# Fitting an antibody Fv to a charged loop and its flanking helices

The site on this target, a coil containing protein, posed a problem of mixed chemistry. A loop placed acidic and basic side chains next to each other, while the helices on either side presented histidines and other aromatic rings. A binder to such a surface must cover nonpolar atoms while replacing the water it strips from polar ones.

Target sequence: MRFELSQRVFRGKRMNHHQLEKDIQHLEHVISHISAEDRIPLSYWRNRIDSVSDAVRMPTQVNRIKRLNAALAALEERQKD

Starting Fv: VH: QVQLVQSGAEVKKPGSSVKVSCKASGGTLSIAEVSWVRQAPGQGLEWMGWIYLLEVIINYAQKFQGRVIITADESSNTAYMELNSLKSEDTAVYYCAKDDKKKDKKKGEIISIPFAIWGQGTMVTVSS VL: DIVLTQTPLSLPVSLGDQASISCRSSQSLVDSKGNNYLHWYLQKPGQSPKLLIYKASNRLSGVPDRFSGSGSGTDFTLKISRVEAEDLGVYFCSQATRDYPDTFGAGTKLELK

Predicted starting complex, target first:
Amino acid sequence: MRFELSQRVFRGKRMNHHQLEKDIQHLEHVISHISAEDRIPLSYWRNRIDSVSDAVRMPTQVNRIKRLNAALAALEERQKD
Amino acid sequence: QVQLVQSGAEVKKPGSSVKVSCKASGGTLSIAEVSWVRQAPGQGLEWMGWIYLLEVIINYAQKFQGRVIITADESSNTAYMELNSLKSEDTAVYYCAKDDKKKDKKKGEIISIPFAIWGQGTMVTVSS
Amino acid sequence: DIVLTQTPLSLPVSLGDQASISCRSSQSLVDSKGNNYLHWYLQKPGQSPKLLIYKASNRLSGVPDRFSGSGSGTDFTLKISRVEAEDLGVYFCSQATRDYPDTFGAGTKLELK
């Protein structure tokens, strides 16, 4: 009973971490190419990063999200002058 | 250098559809904004819409809403424009165009330059 | 829609002349930082448009320095200090803001007298 429950929970968390990892990798790729002049507004990317941030629990992913937030915040600050 | 190569000329009957392809070489479309712009013979340029490939974000000019479908295939590095219910006034050269992004060395900011890189154009002739 | 009005529609010149082309926008194209989202293109016969100047006054790399852009807000000018044969063709201004659709001027044909 405990062995079967443990494996099901482990597999579910592994699938969630793989999907979340792909999303973080995507955002890390995109963030280096974003401009405040893009047709896609910075608020779109803010919402994307916030959504991933709400789901993240792994320490290494949390640190990567912090770096994404810092990069986006720098762009948002430049947009203000 | 990124180059955009479009599919060949097409002759179509009224009421039919055309699908024009735009393949990038020397770079990826995955982070690009790709626009479709047409030019009727002896006329100016008319924007039809654009796509941002990876997020699948699409905007159409209201004039073409319901007739135009803009898509992309990241694996083949190709964007597409399909125009349905063709009329004789749809006779034009159809262009794909993408933005270019440059890093401003002084400020370290990325600037975006729209319509910086153009395909060679695809002539679509609609006649009975 | 943002209307871009180019004048003149036809500009006959002799080689070596100075040429001046105007583009006027129905709405301001300048943002709070002073960026003007107005761009200039040259289309030679049988070719696609080619970018010359972006954001009103910035020459694209490889564009000769005889081309210059100026203006802000609603009124913009492209100047060619000494026209050469390779400069002949149709010049377009464009705007690409988040106010869809993107629009183009009707064009100015630079041609020999």

All structures and binding outcomes described here were computational predictions, and none was measured. Binder residues carry the prefix VH or VL, and unprefixed residues belong to the target. Numbering runs sequentially along each chain and follows no antibody scheme. Each mutant was compared with the parent sequence, meaning the best design up to that point.

## VH F115→Y

VH F115, in CDR-H3, only grazed R39 in the target's loop. The binder bearing tyrosine was predicted to hold the target about as well as the parent sequence, which was retained. The new ring remained at the fringe of R39, so its hydroxyl apparently added little.

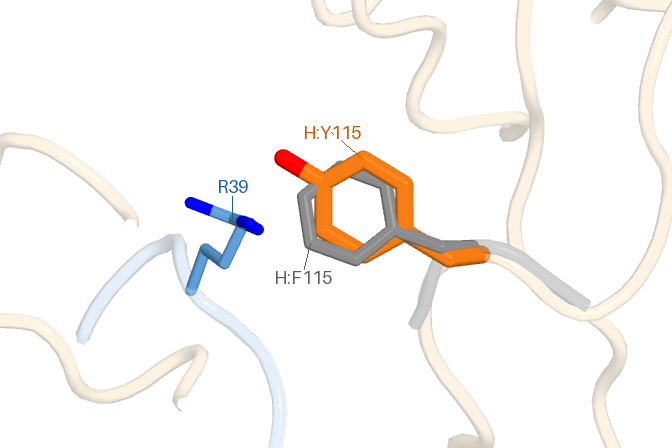
VH F115→Y near target R39, with the old binder laid onto the new pose, the old side chain in gray, the new in orange and the target in blue. Each close-up shows one of several predicted models, with close polar atoms joined by dashes; some don't hold up in repeat predictions, and the text doesn't count them.

## VL R98→Y

VL R98, in CDR-L3, hydrogen-bonded to the backbone of A36 and D38 and lay against R39 and P41. In the tyrosine mutant, predicted binding was weaker than in the parent sequence, and the substitution was dropped. No reliable pose emerged, leaving the cause uncertain, although a rigid ring may have fitted poorly beside the loop.

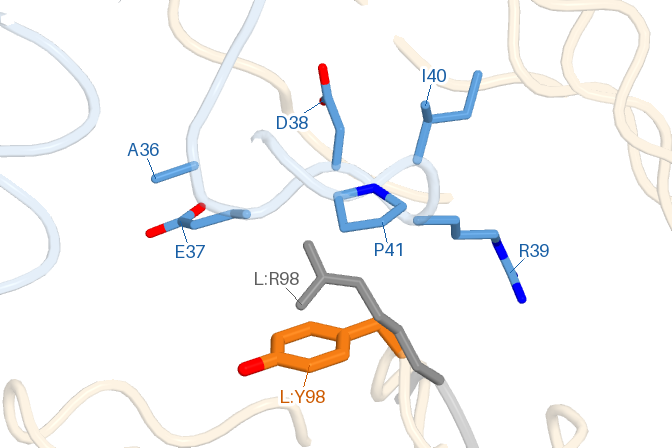
VL R98→Y, laid onto the earlier design's pose, beside target residues A36 through P41.

## VH I31→N

VH I31, in CDR-H1, rested against the target's H33. Given asparagine, the model expected essentially unaltered binding, and the parent sequence stood. The amide met the same histidine, suggesting that this contact did not require a strongly hydrophobic partner.

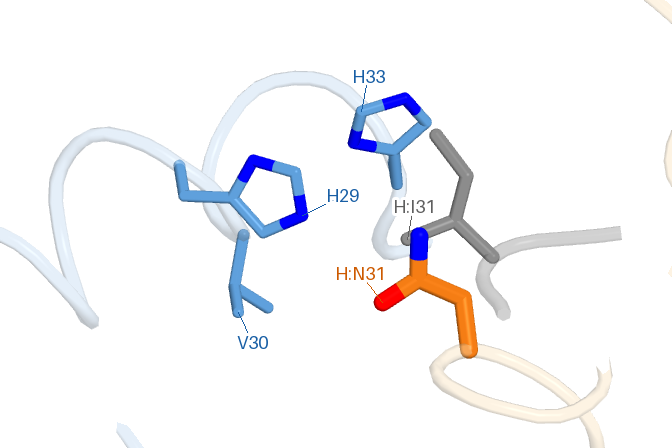
VH I31→N with target H29, V30 and H33.

## VL R98→S

Serine replaced the arginine that reached the backbone of A36 and D38. Here the substitution kept predicted binding steady, and it was not adopted. Serine merely brushed R39, and VH lost packing contacts with H26, R39 and W45. The arginine's hydrogen bonds therefore seemed dispensable, which pointed to bulk or shape as tyrosine's likelier problem.

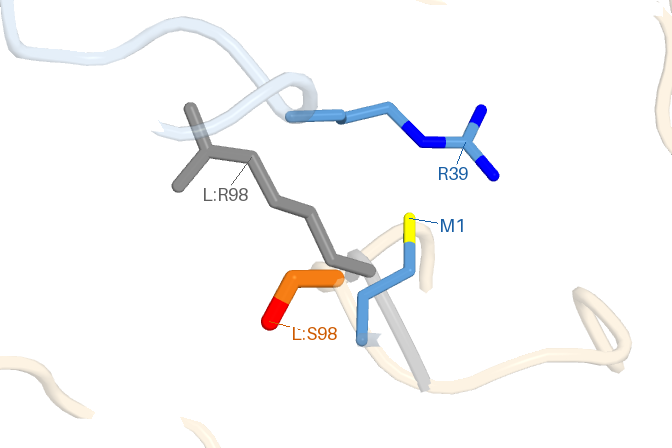
VL R98→S near target M1 and R39, with the old binder laid onto the new pose.

## VH S30→H + VH I31→L + VH E55→G + VL K33→A

VH S30 skimmed H29, VH I31 lay on H33, and VL K33 contacted D81 and hydrogen-bonded to the R78 backbone. VH E55, in CDR-H2, hydrogen-bonded to H26 and Y44, packed against Y44 and W45, and formed a salt bridge with R48.

Computed scoring placed this mutant below the parent sequence, and it was discarded. The model could not position it with confidence. Removing the well-connected glutamate was a plausible cause, but the four effects could not be separated.

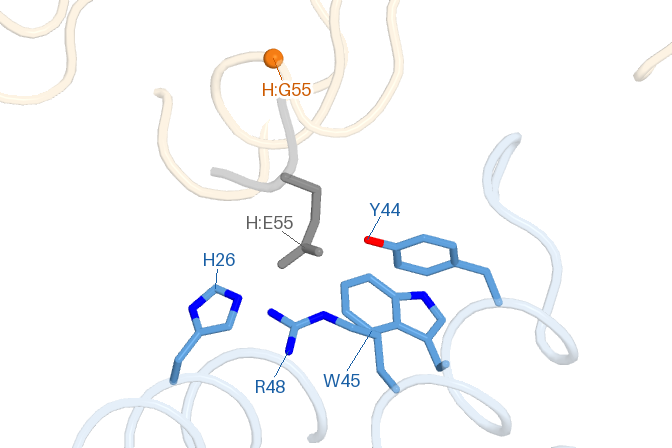
VH E55→G, laid onto the earlier design's pose, with target H26, Y44, W45 and R48.

## VH S112→V

VH S112, in CDR-H3, made a backbone hydrogen bond to E37. The binder bearing valine was predicted to grip the target better, and it became the parent sequence.

Valine kept the hydrogen bond and added packing against E37. Elsewhere, VH K101 gained a hydrogen bond to the H33 backbone and VL R98 settled against D38, while VH E33 and VL Y100 lost packing with R39. Even glutamate has a nonpolar stem, and covering it may have helped. Valine's branching may also have steadied the bonded backbone.

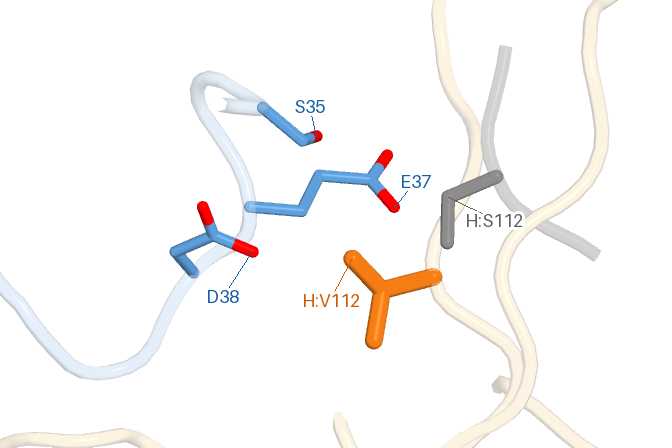
VH S112→V with target S35, E37 and D38.

## VH I31→H + VH W50→Y + VH L54→H + VH E55→F

VH I31 touched H33. In CDR-H2, VH W50 covered F3, R39 and I40, VH L54 made a backbone hydrogen bond to H26, and VH E55 engaged H26, Y44, W45 and R48. Given all four substitutions, the model expected greatly diminished binding, so none was kept.

VH H31 still met H33 and VH H54 reached V30, but VH Y50 retained only R39. VH F55 lay against H26, L27, V30, W45 and R48 without the glutamate's hydrogen bonds or salt bridge. Broader packing apparently failed to make up for the lost interactions, though no single substitution could be blamed.

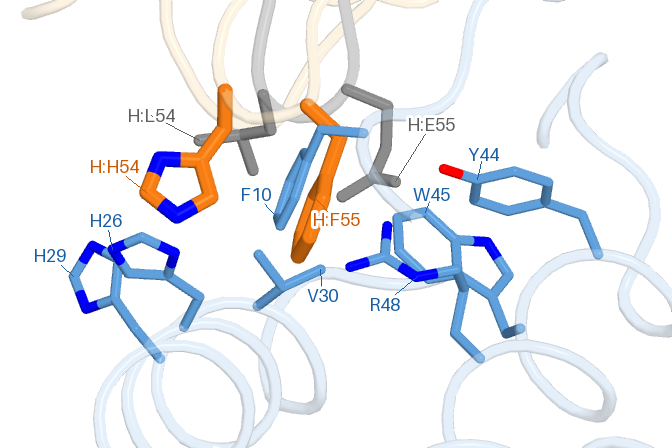
VH E55→F + VH L54→H among target H26, V30, Y44, W45 and R48.

## VH I57→R

VH I57, in CDR-H2, nestled against L5, I40 and Y44. Here arginine lowered predicted binding, and isoleucine stayed. Of the three contacts, only I40 survived, and VL R98 lost its packing with D38. A flexible, charged side chain was probably a poor match for this largely hydrophobic patch.

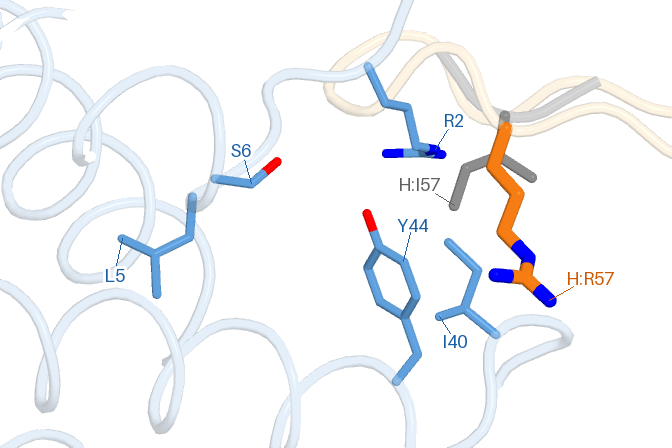
VH I57→R with target R2, L5, S6, I40 and Y44.

## VL R98→K

VL R98 now hydrogen-bonded to the A36 backbone and lay along E37, D38 and R39. Computed scoring put the lysine mutant level with the parent sequence, which was kept. Lysine bonded to the backbone of both A36 and D38 but gave up the packing. As with serine, nothing unique to arginine appeared necessary.

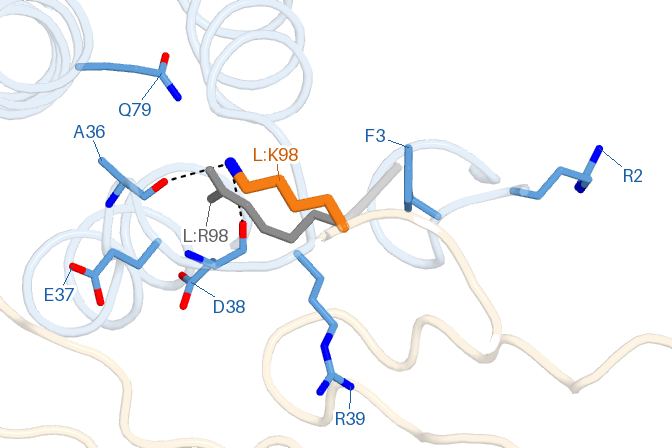
VL R98→K beside target A36, E37, D38 and R39.

## VL S32→M

VL S32, in CDR-L1, had only glancing contact with the target's last residue, D81. The binder bearing methionine was predicted to attach about as well as the parent sequence and was not carried forward. The longer side chain still scarcely met D81, probably finding little to bury itself against at this charged chain end.

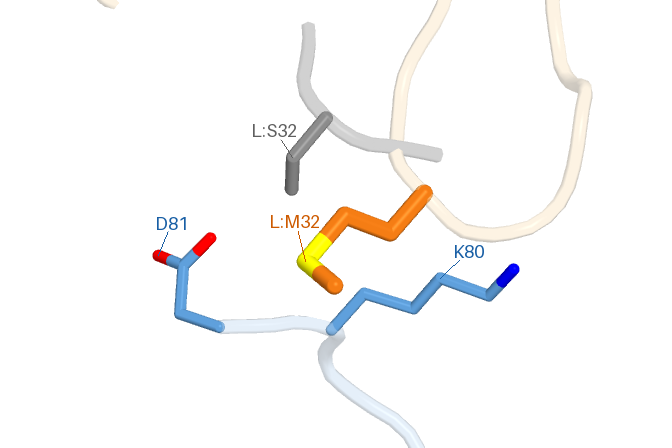
VL S32→M near target K80 and D81.

## VL Y100→V

VL Y100, in CDR-L3, had no consistent target contact at this stage. In the valine mutant, modelled binding was about as strong as in the parent sequence, which remained in place. Valine brushed M1 and F3, while VL R98 lost its hydrogen bond to A36 and its packing with D38. The aromatic ring seemed to contribute little.

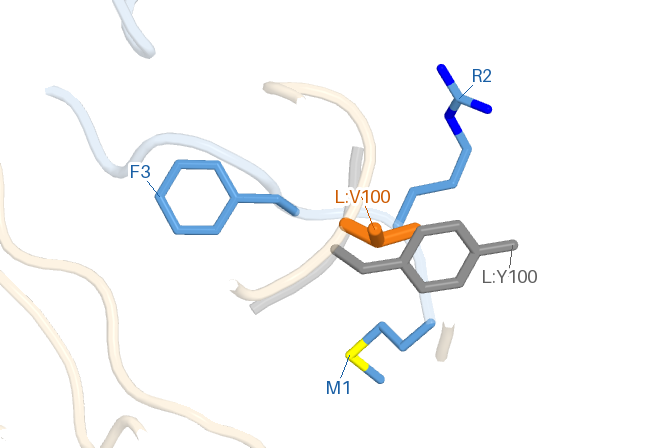
VL Y100→V with target M1, R2 and F3.

## VL D102→Q

VL D102, in CDR-L3, formed a salt bridge with R39. Given glutamine, the model expected much the same binding, and aspartate was retained. The neutral amide hydrogen-bonded to R39 and lay against it, while VH E33 and VL R98 gained contacts with the same arginine. Together these may have offset the lost charge pair.

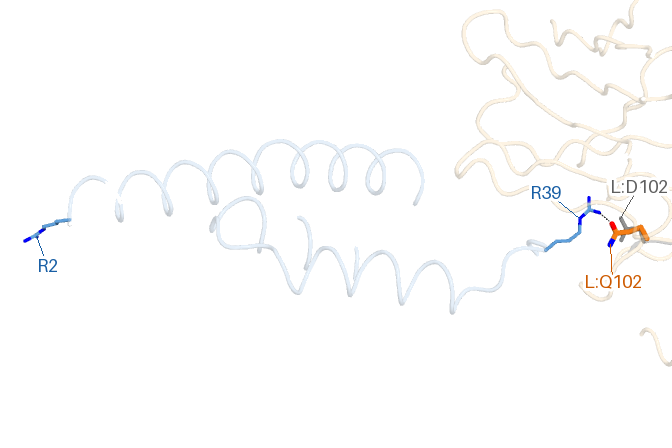
VL D102→Q with target R2 and R39.

## VH L54→A

VH L54 met H26 through a backbone hydrogen bond. Here alanine raised predicted binding, and the mutant became the parent sequence.

Alanine hardly touched H26. VH E33 regained packing with R39, but VL R98 lost its bond to A36 and approached the like charge of R39. These contacts did not explain the gain, although a smaller side chain might have eased crowding beside the helix.

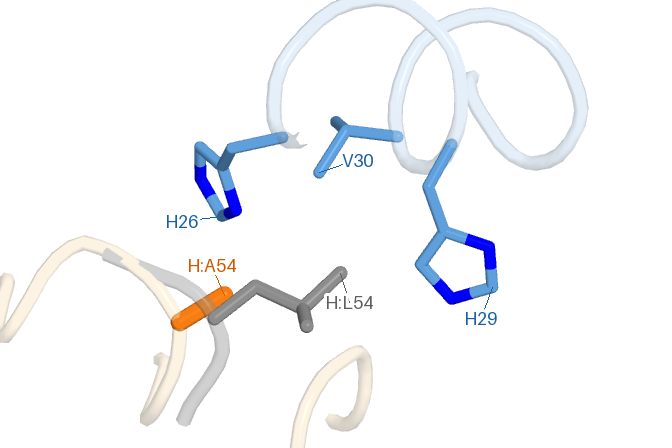
VH L54→A with target H26, H29 and V30.

## VH E109→L

VH E109, in CDR-H3, lay against R78 and formed a salt bridge with it. Computed scoring placed the leucine mutant alongside the parent sequence, so glutamate stayed. Leucine preserved the packing, and VL K33 gained a hydrogen bond to the Q79 backbone. The salt bridge may have been worth little, as often happens when water competes for both charges.

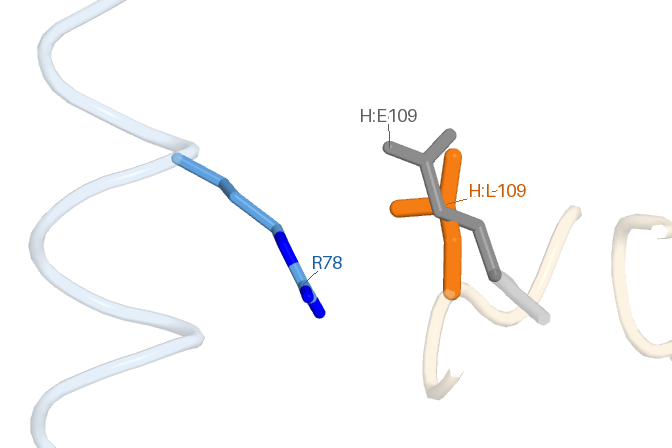
VH E109→L beside target R78.

## VH S30→D + VH I31→T + VL Y37→F + VL A96→Q

VH I31 rested on H33 and VL Y37, in CDR-L1, grazed E37. Neither VH S30 in CDR-H1 nor VL A96 in CDR-L3 had a lasting contact. The binder bearing all four substitutions was predicted to hold the target better, and it became the parent sequence.

VH D30 hydrogen-bonded to H29, and VH T31 packed against both H29 and H33. VL F37 made no stable contact, and VL Q96 just reached R39. Hydrogen bonds also formed from the VH A54 backbone to H26 and from VL R98 to the A36 backbone. Fuller engagement of the histidine-bearing helix was a reasonable explanation, but no substitution was tested alone.

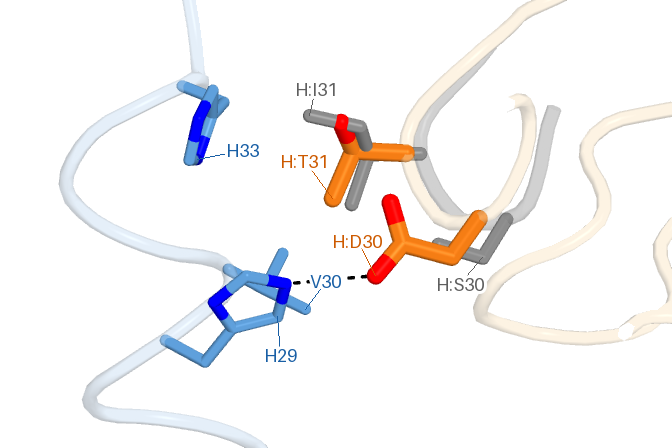
VH I31→T + VH S30→D with target H29, V30 and H33.

## VL Y100→D

In the new parent sequence, VL Y100 leaned on R2. In the aspartate mutant, predicted binding was about equally strong, and tyrosine was kept. Aspartate only skimmed M1, while VH I57 and VH N59 picked up L5 and F3, respectively. Tolerance of both valine and aspartate suggested a peripheral position.

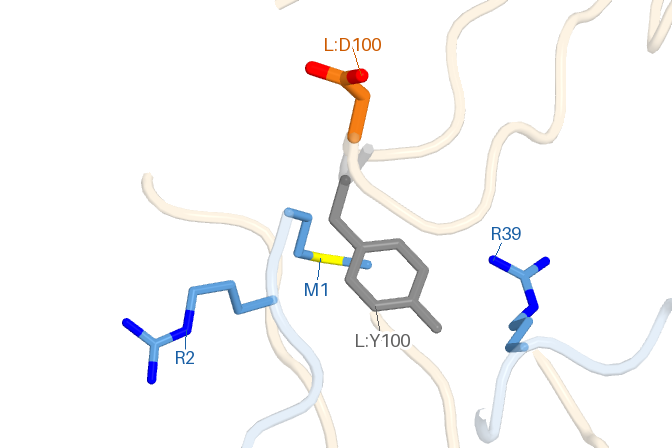
VL Y100→D with target M1, R2 and R39.

## VH F115→L

VH F115 still sat at the margin of R39. Given leucine, the model expected binding to be about unchanged, and the parent sequence stood. Leucine was similarly marginal, and VH E33 lost packing with R39 as VL R98 gained it with P41. An aromatic ring appeared unnecessary here.

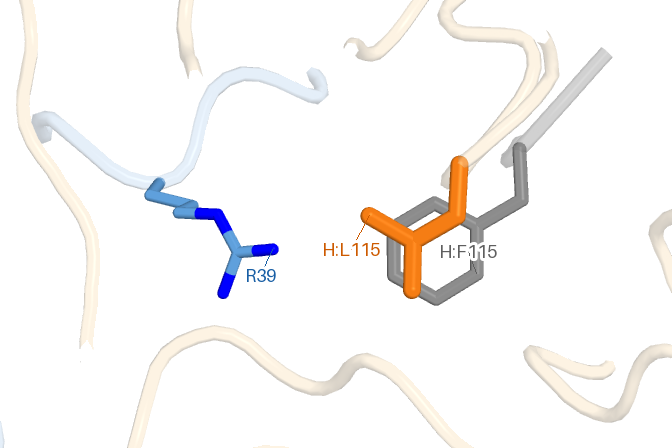
VH F115→L near target R39.

## VH E55→S

VH E55 still hydrogen-bonded to H26 and Y44, lay against Y44 and W45, and paired with R48. Here serine sharply lowered predicted binding, and glutamate was retained.

Serine made only faint contact with all four residues, presumably being too short to span them and lacking a charge for R48. This single substitution isolated the position's importance. It also supported the idea that losing the glutamate had hurt the combined mutants carrying glycine or phenylalanine there.

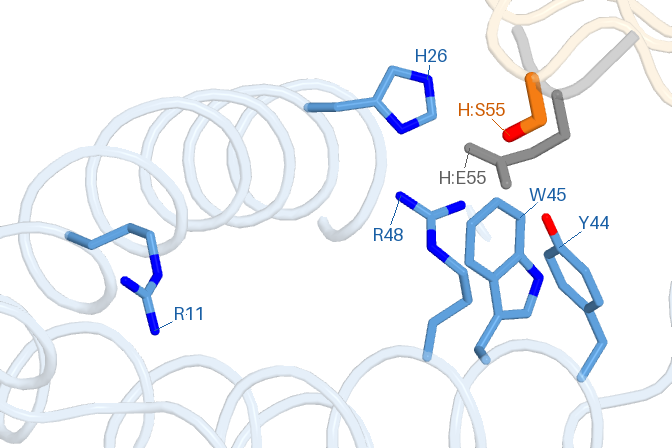
VH E55→S with target R11, H26, Y44, W45 and R48.

## The resulting Fv and the preferences of the site

The best design overall carried VH S30→D + VH I31→T + VH L54→A + VH S112→V + VL Y37→F + VL A96→Q. Its predicted binding was far better than that of the starting Fv, and its interface was modelled with moderate confidence.

Final Fv: VH: QVQLVQSGAEVKKPGSSVKVSCKASGGTLDTAEVSWVRQAPGQGLEWMGWIYLAEVIINYAQKFQGRVIITADESSNTAYMELNSLKSEDTAVYYCAKDDKKKDKKKGEIIVIPFAIWGQGTMVTVSS VL: DIVLTQTPLSLPVSLGDQASISCRSSQSLVDSKGNNFLHWYLQKPGQSPKLLIYKASNRLSGVPDRFSGSGSGTDFTLKISRVEAEDLGVYFCSQQTRDYPDTFGAGTKLELK

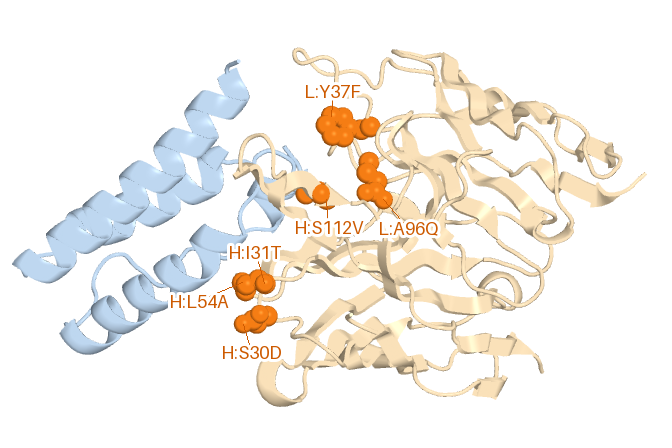
The whole final complex, with the target in pale blue, the binder in pale orange and the side chains that differ from the start as orange spheres.

Against the helices, the predictions most clearly favored glutamate at VH 55, with the reach and charge to join H26, Y44, W45 and R48. They preferred a hydrophobic side chain at VH 57, facing I40 and Y44, and a small one at VH 54. Aspartate and threonine at VH 30 and VH 31 met H29 and H33, though they were favored only as part of a group. VH W50 and VH Y52 supplied aromatic packing around I40 but were never varied individually.

Along the loop, the predictions favored valine at VH 112, which combined a backbone hydrogen bond with packing against E37. Salt bridges from VL K55 to E37, VH K101 to D38 and VH E33 to R39 were present at both start and finish, but their value was untested. The charges at VH 109, VL 98 and VL 102 were each replaceable, and VH 115, VL 32 and VL 100 tolerated every substitution tried. The choices to avoid, according to the predictions, were tyrosine at VL 98, arginine at VH 57 and, above all, giving up the glutamate at VH 55.